Side-chain changes in a minibinder for a Bacillales four helix bundle protein

The target is a four helix bundle protein from Bacillales: MWVPDFRKNALYQRSLDLAHEVYRTVEEDGENIEETEAIQLRKRVVRITKKITHAIVQQNIKMKFKSLNEAKLELELLLKQVYKLCDKKRIDEFNGFNIDYYADQVIKLTNHYFGKYRKEKPSCKD

The starting minibinder, our first lead, is: MYVSDFSEKELEELVQELADLLKEKDVDGAMEVMKKYEDLNIGALAIFALSLLVNEGEITAEEQEELSDKVDEKFLEMYFERLKNR

Every structure and binding effect here is computed, not measured.

1. In binder helix 3, N41 touches target F6 and R7 and hydrogen-bonds to Q13, while K84 in helix 4 forms a salt bridge with target E27. Is binding gained or reduced with N41→W + K84→D? Reduced, the prediction says. No reliable pose emerges. Bulk at 41 or charge repulsion at 84 could be responsible.

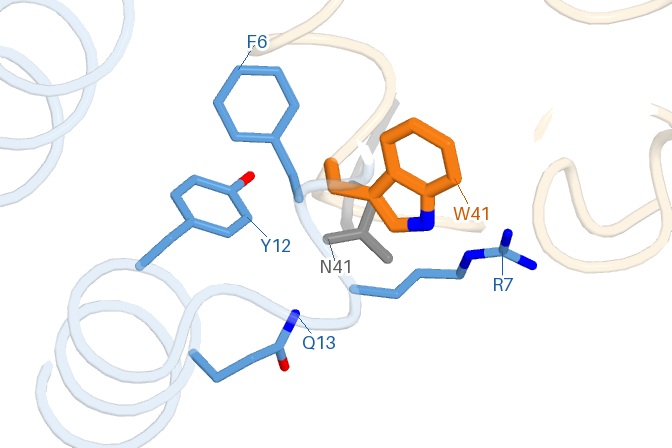
N41→W beside target F6, R7, Y12 and Q13, with the old side chain gray, the new one orange and target residues blue. These views use one predicted model apiece and draw its polar contacts as dashes; some don't hold up in repeat predictions, and the text doesn't count them.

2. In binder helix 1, E12 rests against target M1, and V15 against target V3. True or false: E12→W + V15→I binds less tightly than the current lead. True, it is predicted to bind less tightly. Its placement is uncertain, though larger side chains may crowd the target's N-terminal loop.

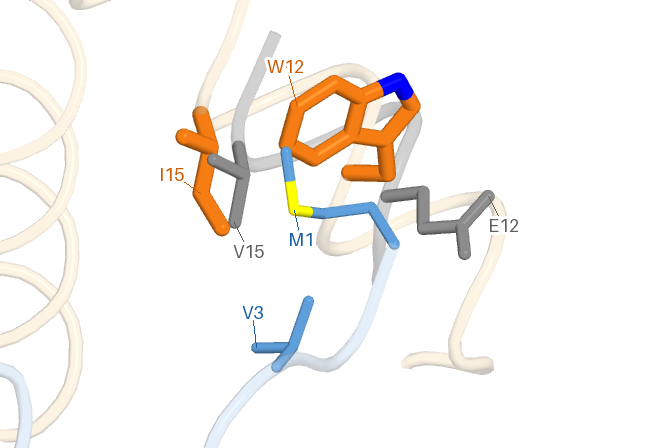
E12→W + V15→I beside target M1 and V3.

3. S51, in binder helix 3, only grazes target V57. Is the binder improved by S51→K? It appears not; predicted binding worsens. There is no dependable pose, but a long, charged lysine may sit poorly beside a nonpolar valine.

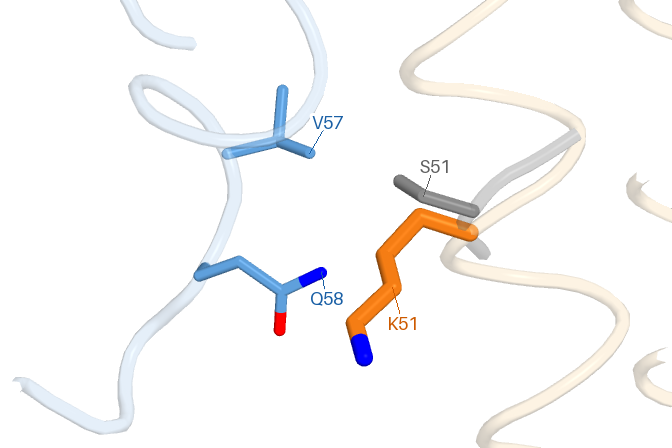
S51→K near target V57 and Q58.

4. L40, in binder helix 3, touches target L16 and makes a backbone hydrogen bond with Y12. Should L40→E be considered a gain-of-binding variant? No, the predicted effect is neutral, so leucine stays. Glutamate keeps both contacts and adds a hydrogen bond to target Q13, with no evident benefit here.

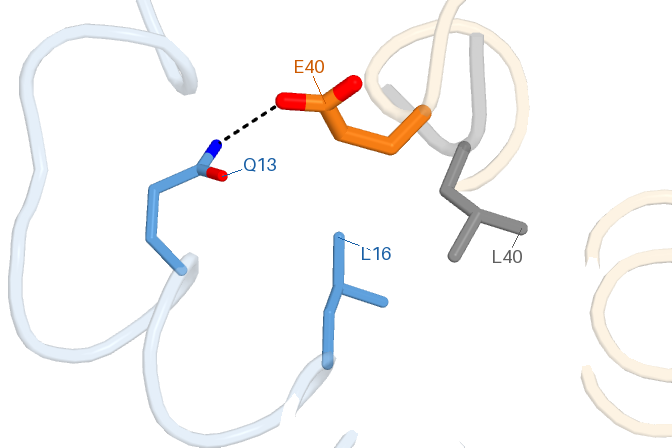
L40→E beside target Q13 and L16.

5. A44, in binder helix 3, nestles against target F6 and Y12. Would A44→E be preferred over the current lead for engaging the target? No, the lead is predicted to bind far better. The variant has no trustworthy pose. Burying a negative charge against these aromatic rings is probably costly.

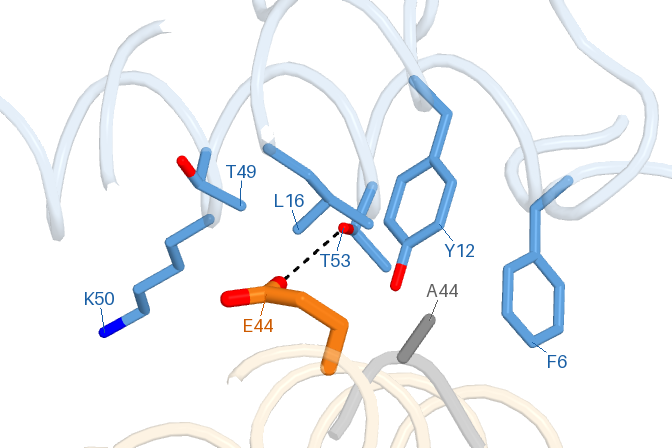
A44→E among target F6, Y12, L16, T49, K50 and T53.

6. S4, in the binder's opening loop, touches target R7 and makes a backbone hydrogen bond with it. Is binding gained or reduced with S4→W? Neither; predicted binding is unchanged. Tryptophan keeps both interactions, plausibly because a backbone bond depends little on the side chain.

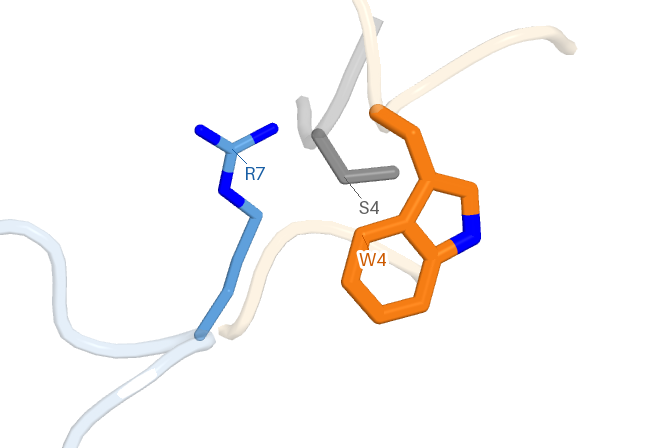
S4→W beside target R7.

7. S68, in binder helix 4, lies against target K50. True or false: S68→D binds less tightly than the current lead. False; computed binding is roughly equal. Aspartate still meets K50 and adds a hydrogen bond to target H54, perhaps only repaying the cost of shedding water.

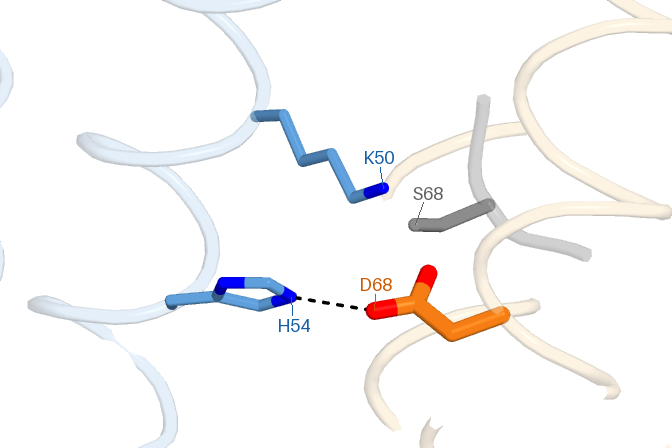
S68→D with target K50 and H54.

8. Binder loop residue D5 brushes target R7, and I47 in helix 3 contacts target T53. Is the binder improved by D5→F + I47→S? It appears not; predicted binding holds level. Phenylalanine finds no steady partner. Serine still touches T53 and hydrogen-bonds to it, which may offset its smaller surface.

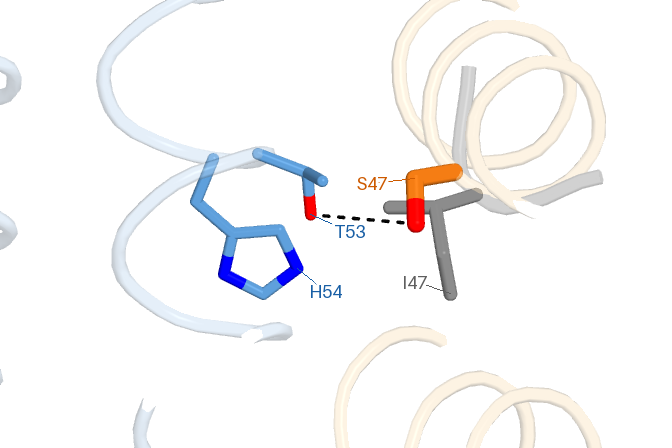
I47→S beside target T53 and H54.

9. E73, in binder helix 4, skims target Y23, K43 and V46. Should E73→R count as a gain-of-binding variant? No, it is modelled as neutral. Arginine only grazes V46, so the reversed charge probably lies too far out to matter much.

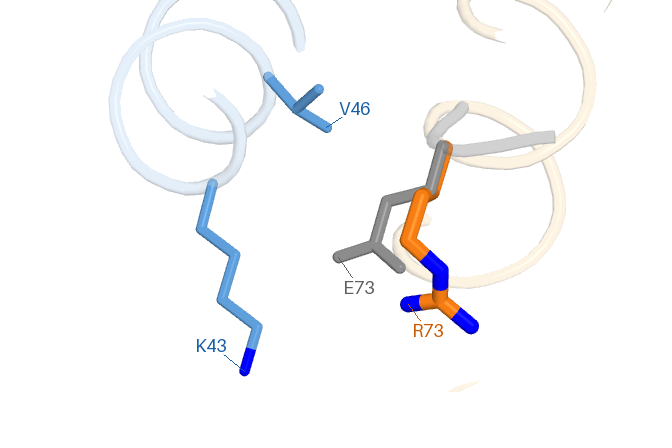
E73→R near target K43 and V46.

10. In binder helix 3, A44 meets target F6 and Y12, while F48 covers target V3, P4 and V57. Would A44→K + F48→I be preferred over the current lead? No; neither is predicted to bind better. The binder shifts: lysine touches target Y12 and hydrogen-bonds to T49, and isoleucine meets target F6, T53 and V57. That movement may be what accommodates the lysine.

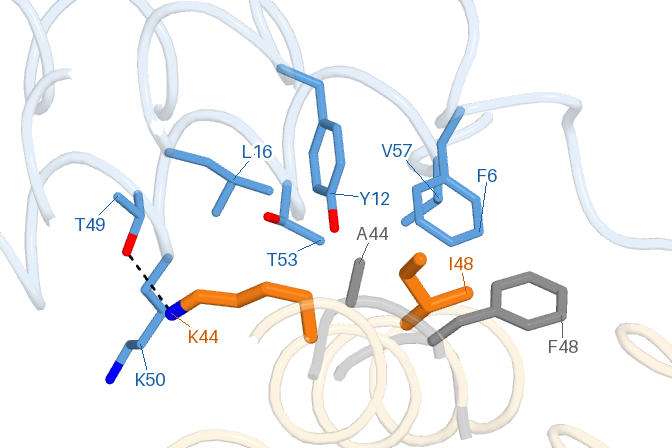
A44→K + F48→I among target F6, Y12, T49, T53 and V57.

11. The binder's E12 (helix 1) touches target M1, and its I47 (helix 3) touches target T53. Is binding gained or reduced with E12→M + I47→V? Reduced, by prediction, with no well-defined pose. Both variants that replace E12 fare worse, hinting that it matters, but neither isolates it.

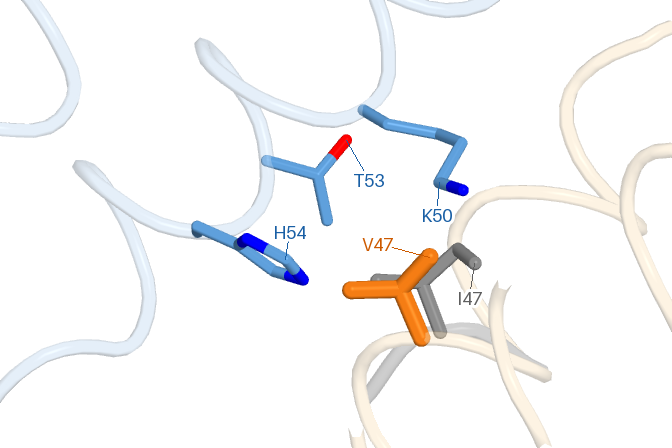
I47→V near target K50, T53 and H54.

12. Back in binder helix 3, A44 faces target F6 and Y12, and I47 faces target T53. True or false: A44→K + I47→Y binds less tightly than the current lead. True, predicted binding is far weaker. No convincing pose appears. Lysine was tolerated alongside a smaller residue at 48, so two enlargements with F48 retained may overfill this face.

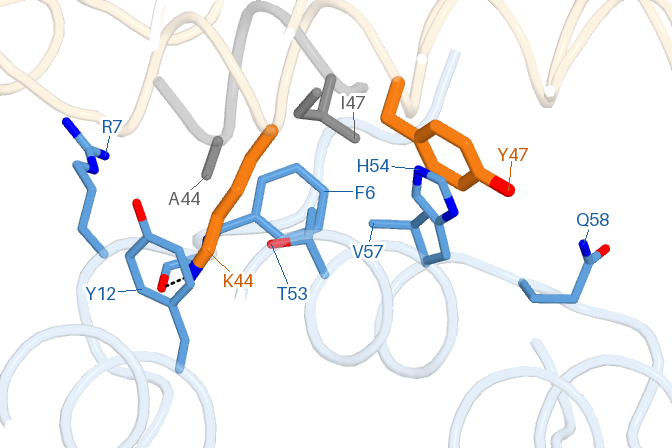
A44→K + I47→Y among target F6, Y12, T53, H54 and V57.

13. D5, in the binder's opening loop, hardly reaches target R7. Is the binder improved by D5→K? It appears not; modelled binding stays about the same. Lysine makes no lasting target contact, suggesting that this position mostly sees solvent.

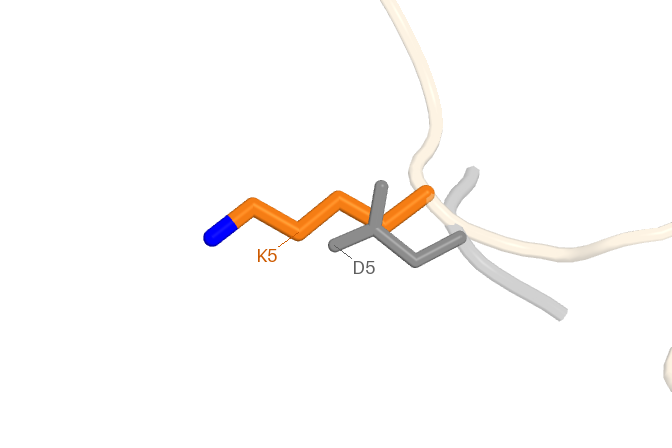
D5→K, with no target residue close enough to draw.

14. D72, in binder helix 4, sits against target V46. Should D72→M be considered a gain-of-binding variant? Yes, the predicted gain is large, and it becomes the current lead. Methionine spans target V46, T49 and K50. A flexible, nonpolar chain likely suits their hydrocarbon portions much better than a short, charged one.

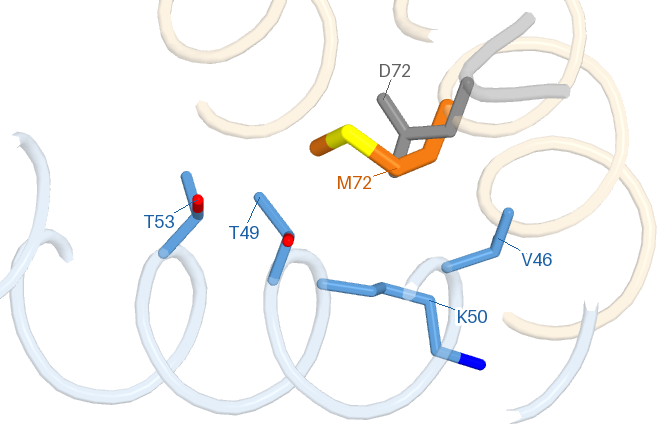
D72→M against target V46, T49, K50 and T53.

15. L40 in binder helix 3 contacts target L16 and makes a backbone hydrogen bond with Y12. With M72 now in the binder, would L40→E be preferred over the current lead? Yes, it is predicted to bind better and takes over as lead. Glutamate keeps the backbone bond, lies against target Y12, Q13 and L16, and hydrogen-bonds to Q13. That bond may help, but it also formed in variant 4, and the contacts do not clearly explain the different outcomes.

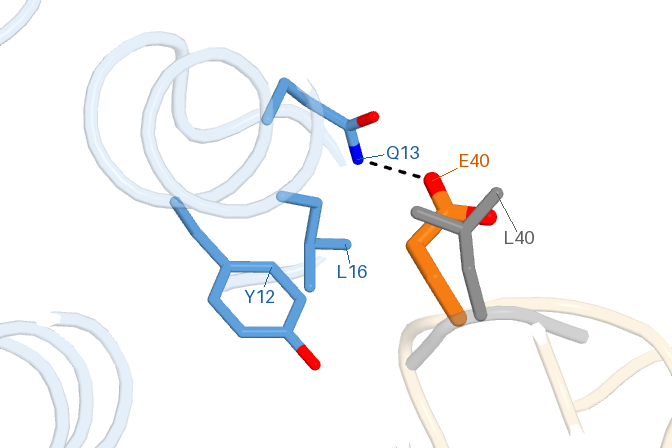
L40→E beside target Y12, Q13 and L16.

16. In binder helix 3, E40 engages target Y12, Q13 and L16, while F48 covers target M1, V3, P4 and V57. Is binding gained or reduced with E40→D + F48→E? Reduced, according to the prediction. The shorter aspartate loses Q13, and glutamate at 48 retains only V57. Either the missing hydrogen bond or the lost nonpolar cover could account for it.

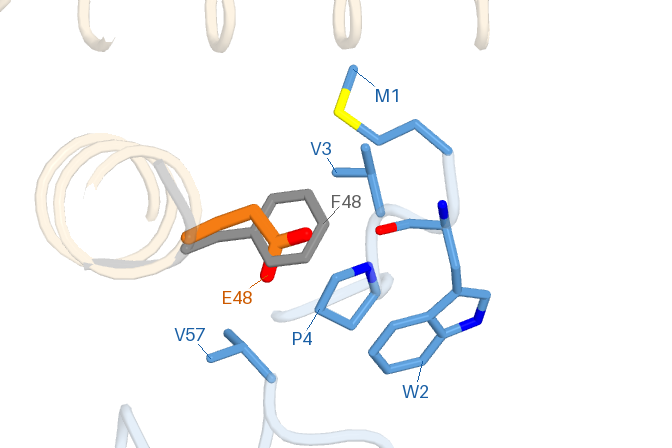
F48→E near target M1, W2, V3, P4 and V57.

17. The binder's E40 hydrogen-bonds with target Y12 and Q13 and touches L16. True or false: E40→Y binds less tightly than the current lead. True, it is expected to bind less tightly. Tyrosine gives up all three partners for target R7, apparently a poor exchange.

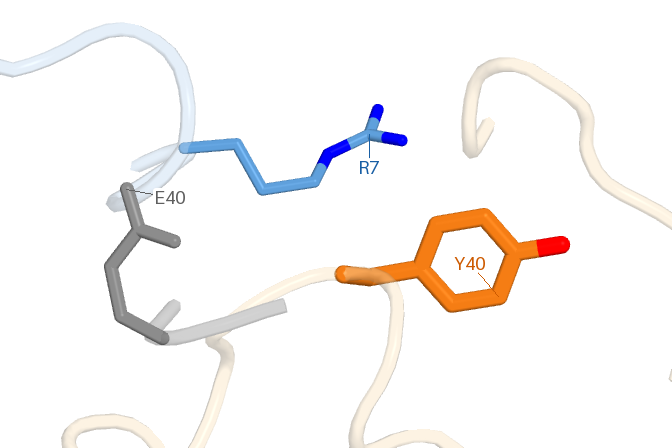
E40→Y beside target R7, with the old binder laid onto the new pose.

18. Binder E40 again starts against target Y12, Q13 and L16. Is the binder improved by E40→F? It appears not; predicted binding worsens. Phenylalanine keeps all three neighbors and the backbone bond, but its ring cannot replace the hydrogen bond to Q13, suggesting that this bond counts in the current lead.

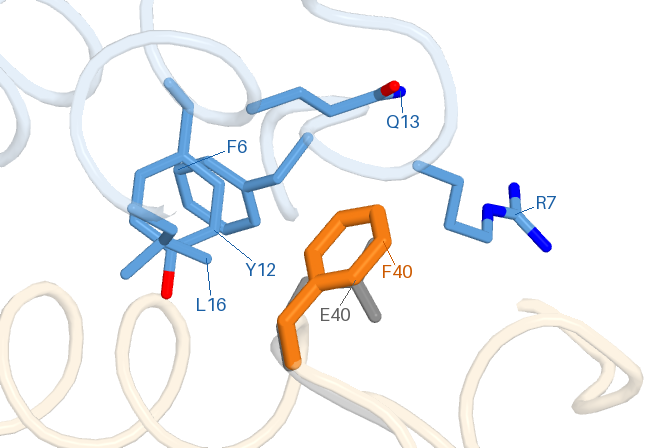
E40→F among target F6, R7, Y12, Q13 and L16.

19. The binder's own F6, in its opening loop, makes a backbone hydrogen bond with target R7, and D69 in helix 4 forms a salt bridge with target K50. Should F6→L + D69→M be considered a gain-of-binding variant? Yes, it gains predicted binding and becomes the lead. Leucine has no steady target contact, while methionine lies across target V46, R47 and K50, and binder E73 gains a salt bridge with target K43. Broader packing at 69 is a plausible cause, though the two changes are not tested separately.

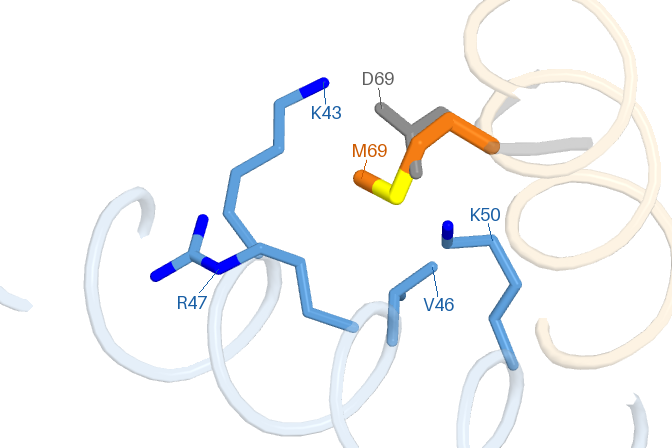
D69→M beside target K43, V46, R47 and K50.

The best design overall is variant 19, which carries F6→L + L40→E + D69→M + D72→M. Its interface is modelled with confidence, and it is predicted to bind far better than the start.

Its sequence is: MYVSDLSEKELEELVQELADLLKEKDVDGAMEVMKKYEDENIGALAIFALSLLVNEGEITAEEQEELSMKVMEKFLEMYFERLKNR

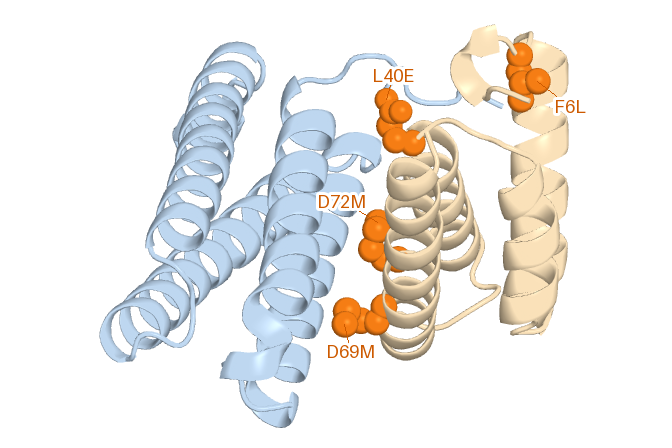
The final complex, with the target pale blue, the binder pale orange and side chains that differ from the start as orange spheres.

What does this target want from a binder? The predictions most strongly favor flexible, nonpolar side chains on binder helix 4, facing target V46, R47, T49 and K50. Methionine at 72 is the clearest case, while methionine at 69 is supported only as part of a pair. Around them, binder E65, E73 and K84 form salt bridges with target K50, K43 and E27, respectively.

On binder helix 3, the predictions favor glutamate at 40 once M72 is present, reaching target Q13. The best design also keeps a small alanine at 44 against target F6 and Y12, isoleucine at 47 against target T53, and phenylalanine at 48 over target V3, P4 and V57.

They argue against glutamate at binder position 44, lysine at 51, and aromatic rings in place of E40. Paired changes suggest caution about enlarging 44 and 47 together, putting bulk at 41, placing acids at 48 or 84, and replacing E12. The changes tried at 4, 5, 68 and 73 make little predicted difference.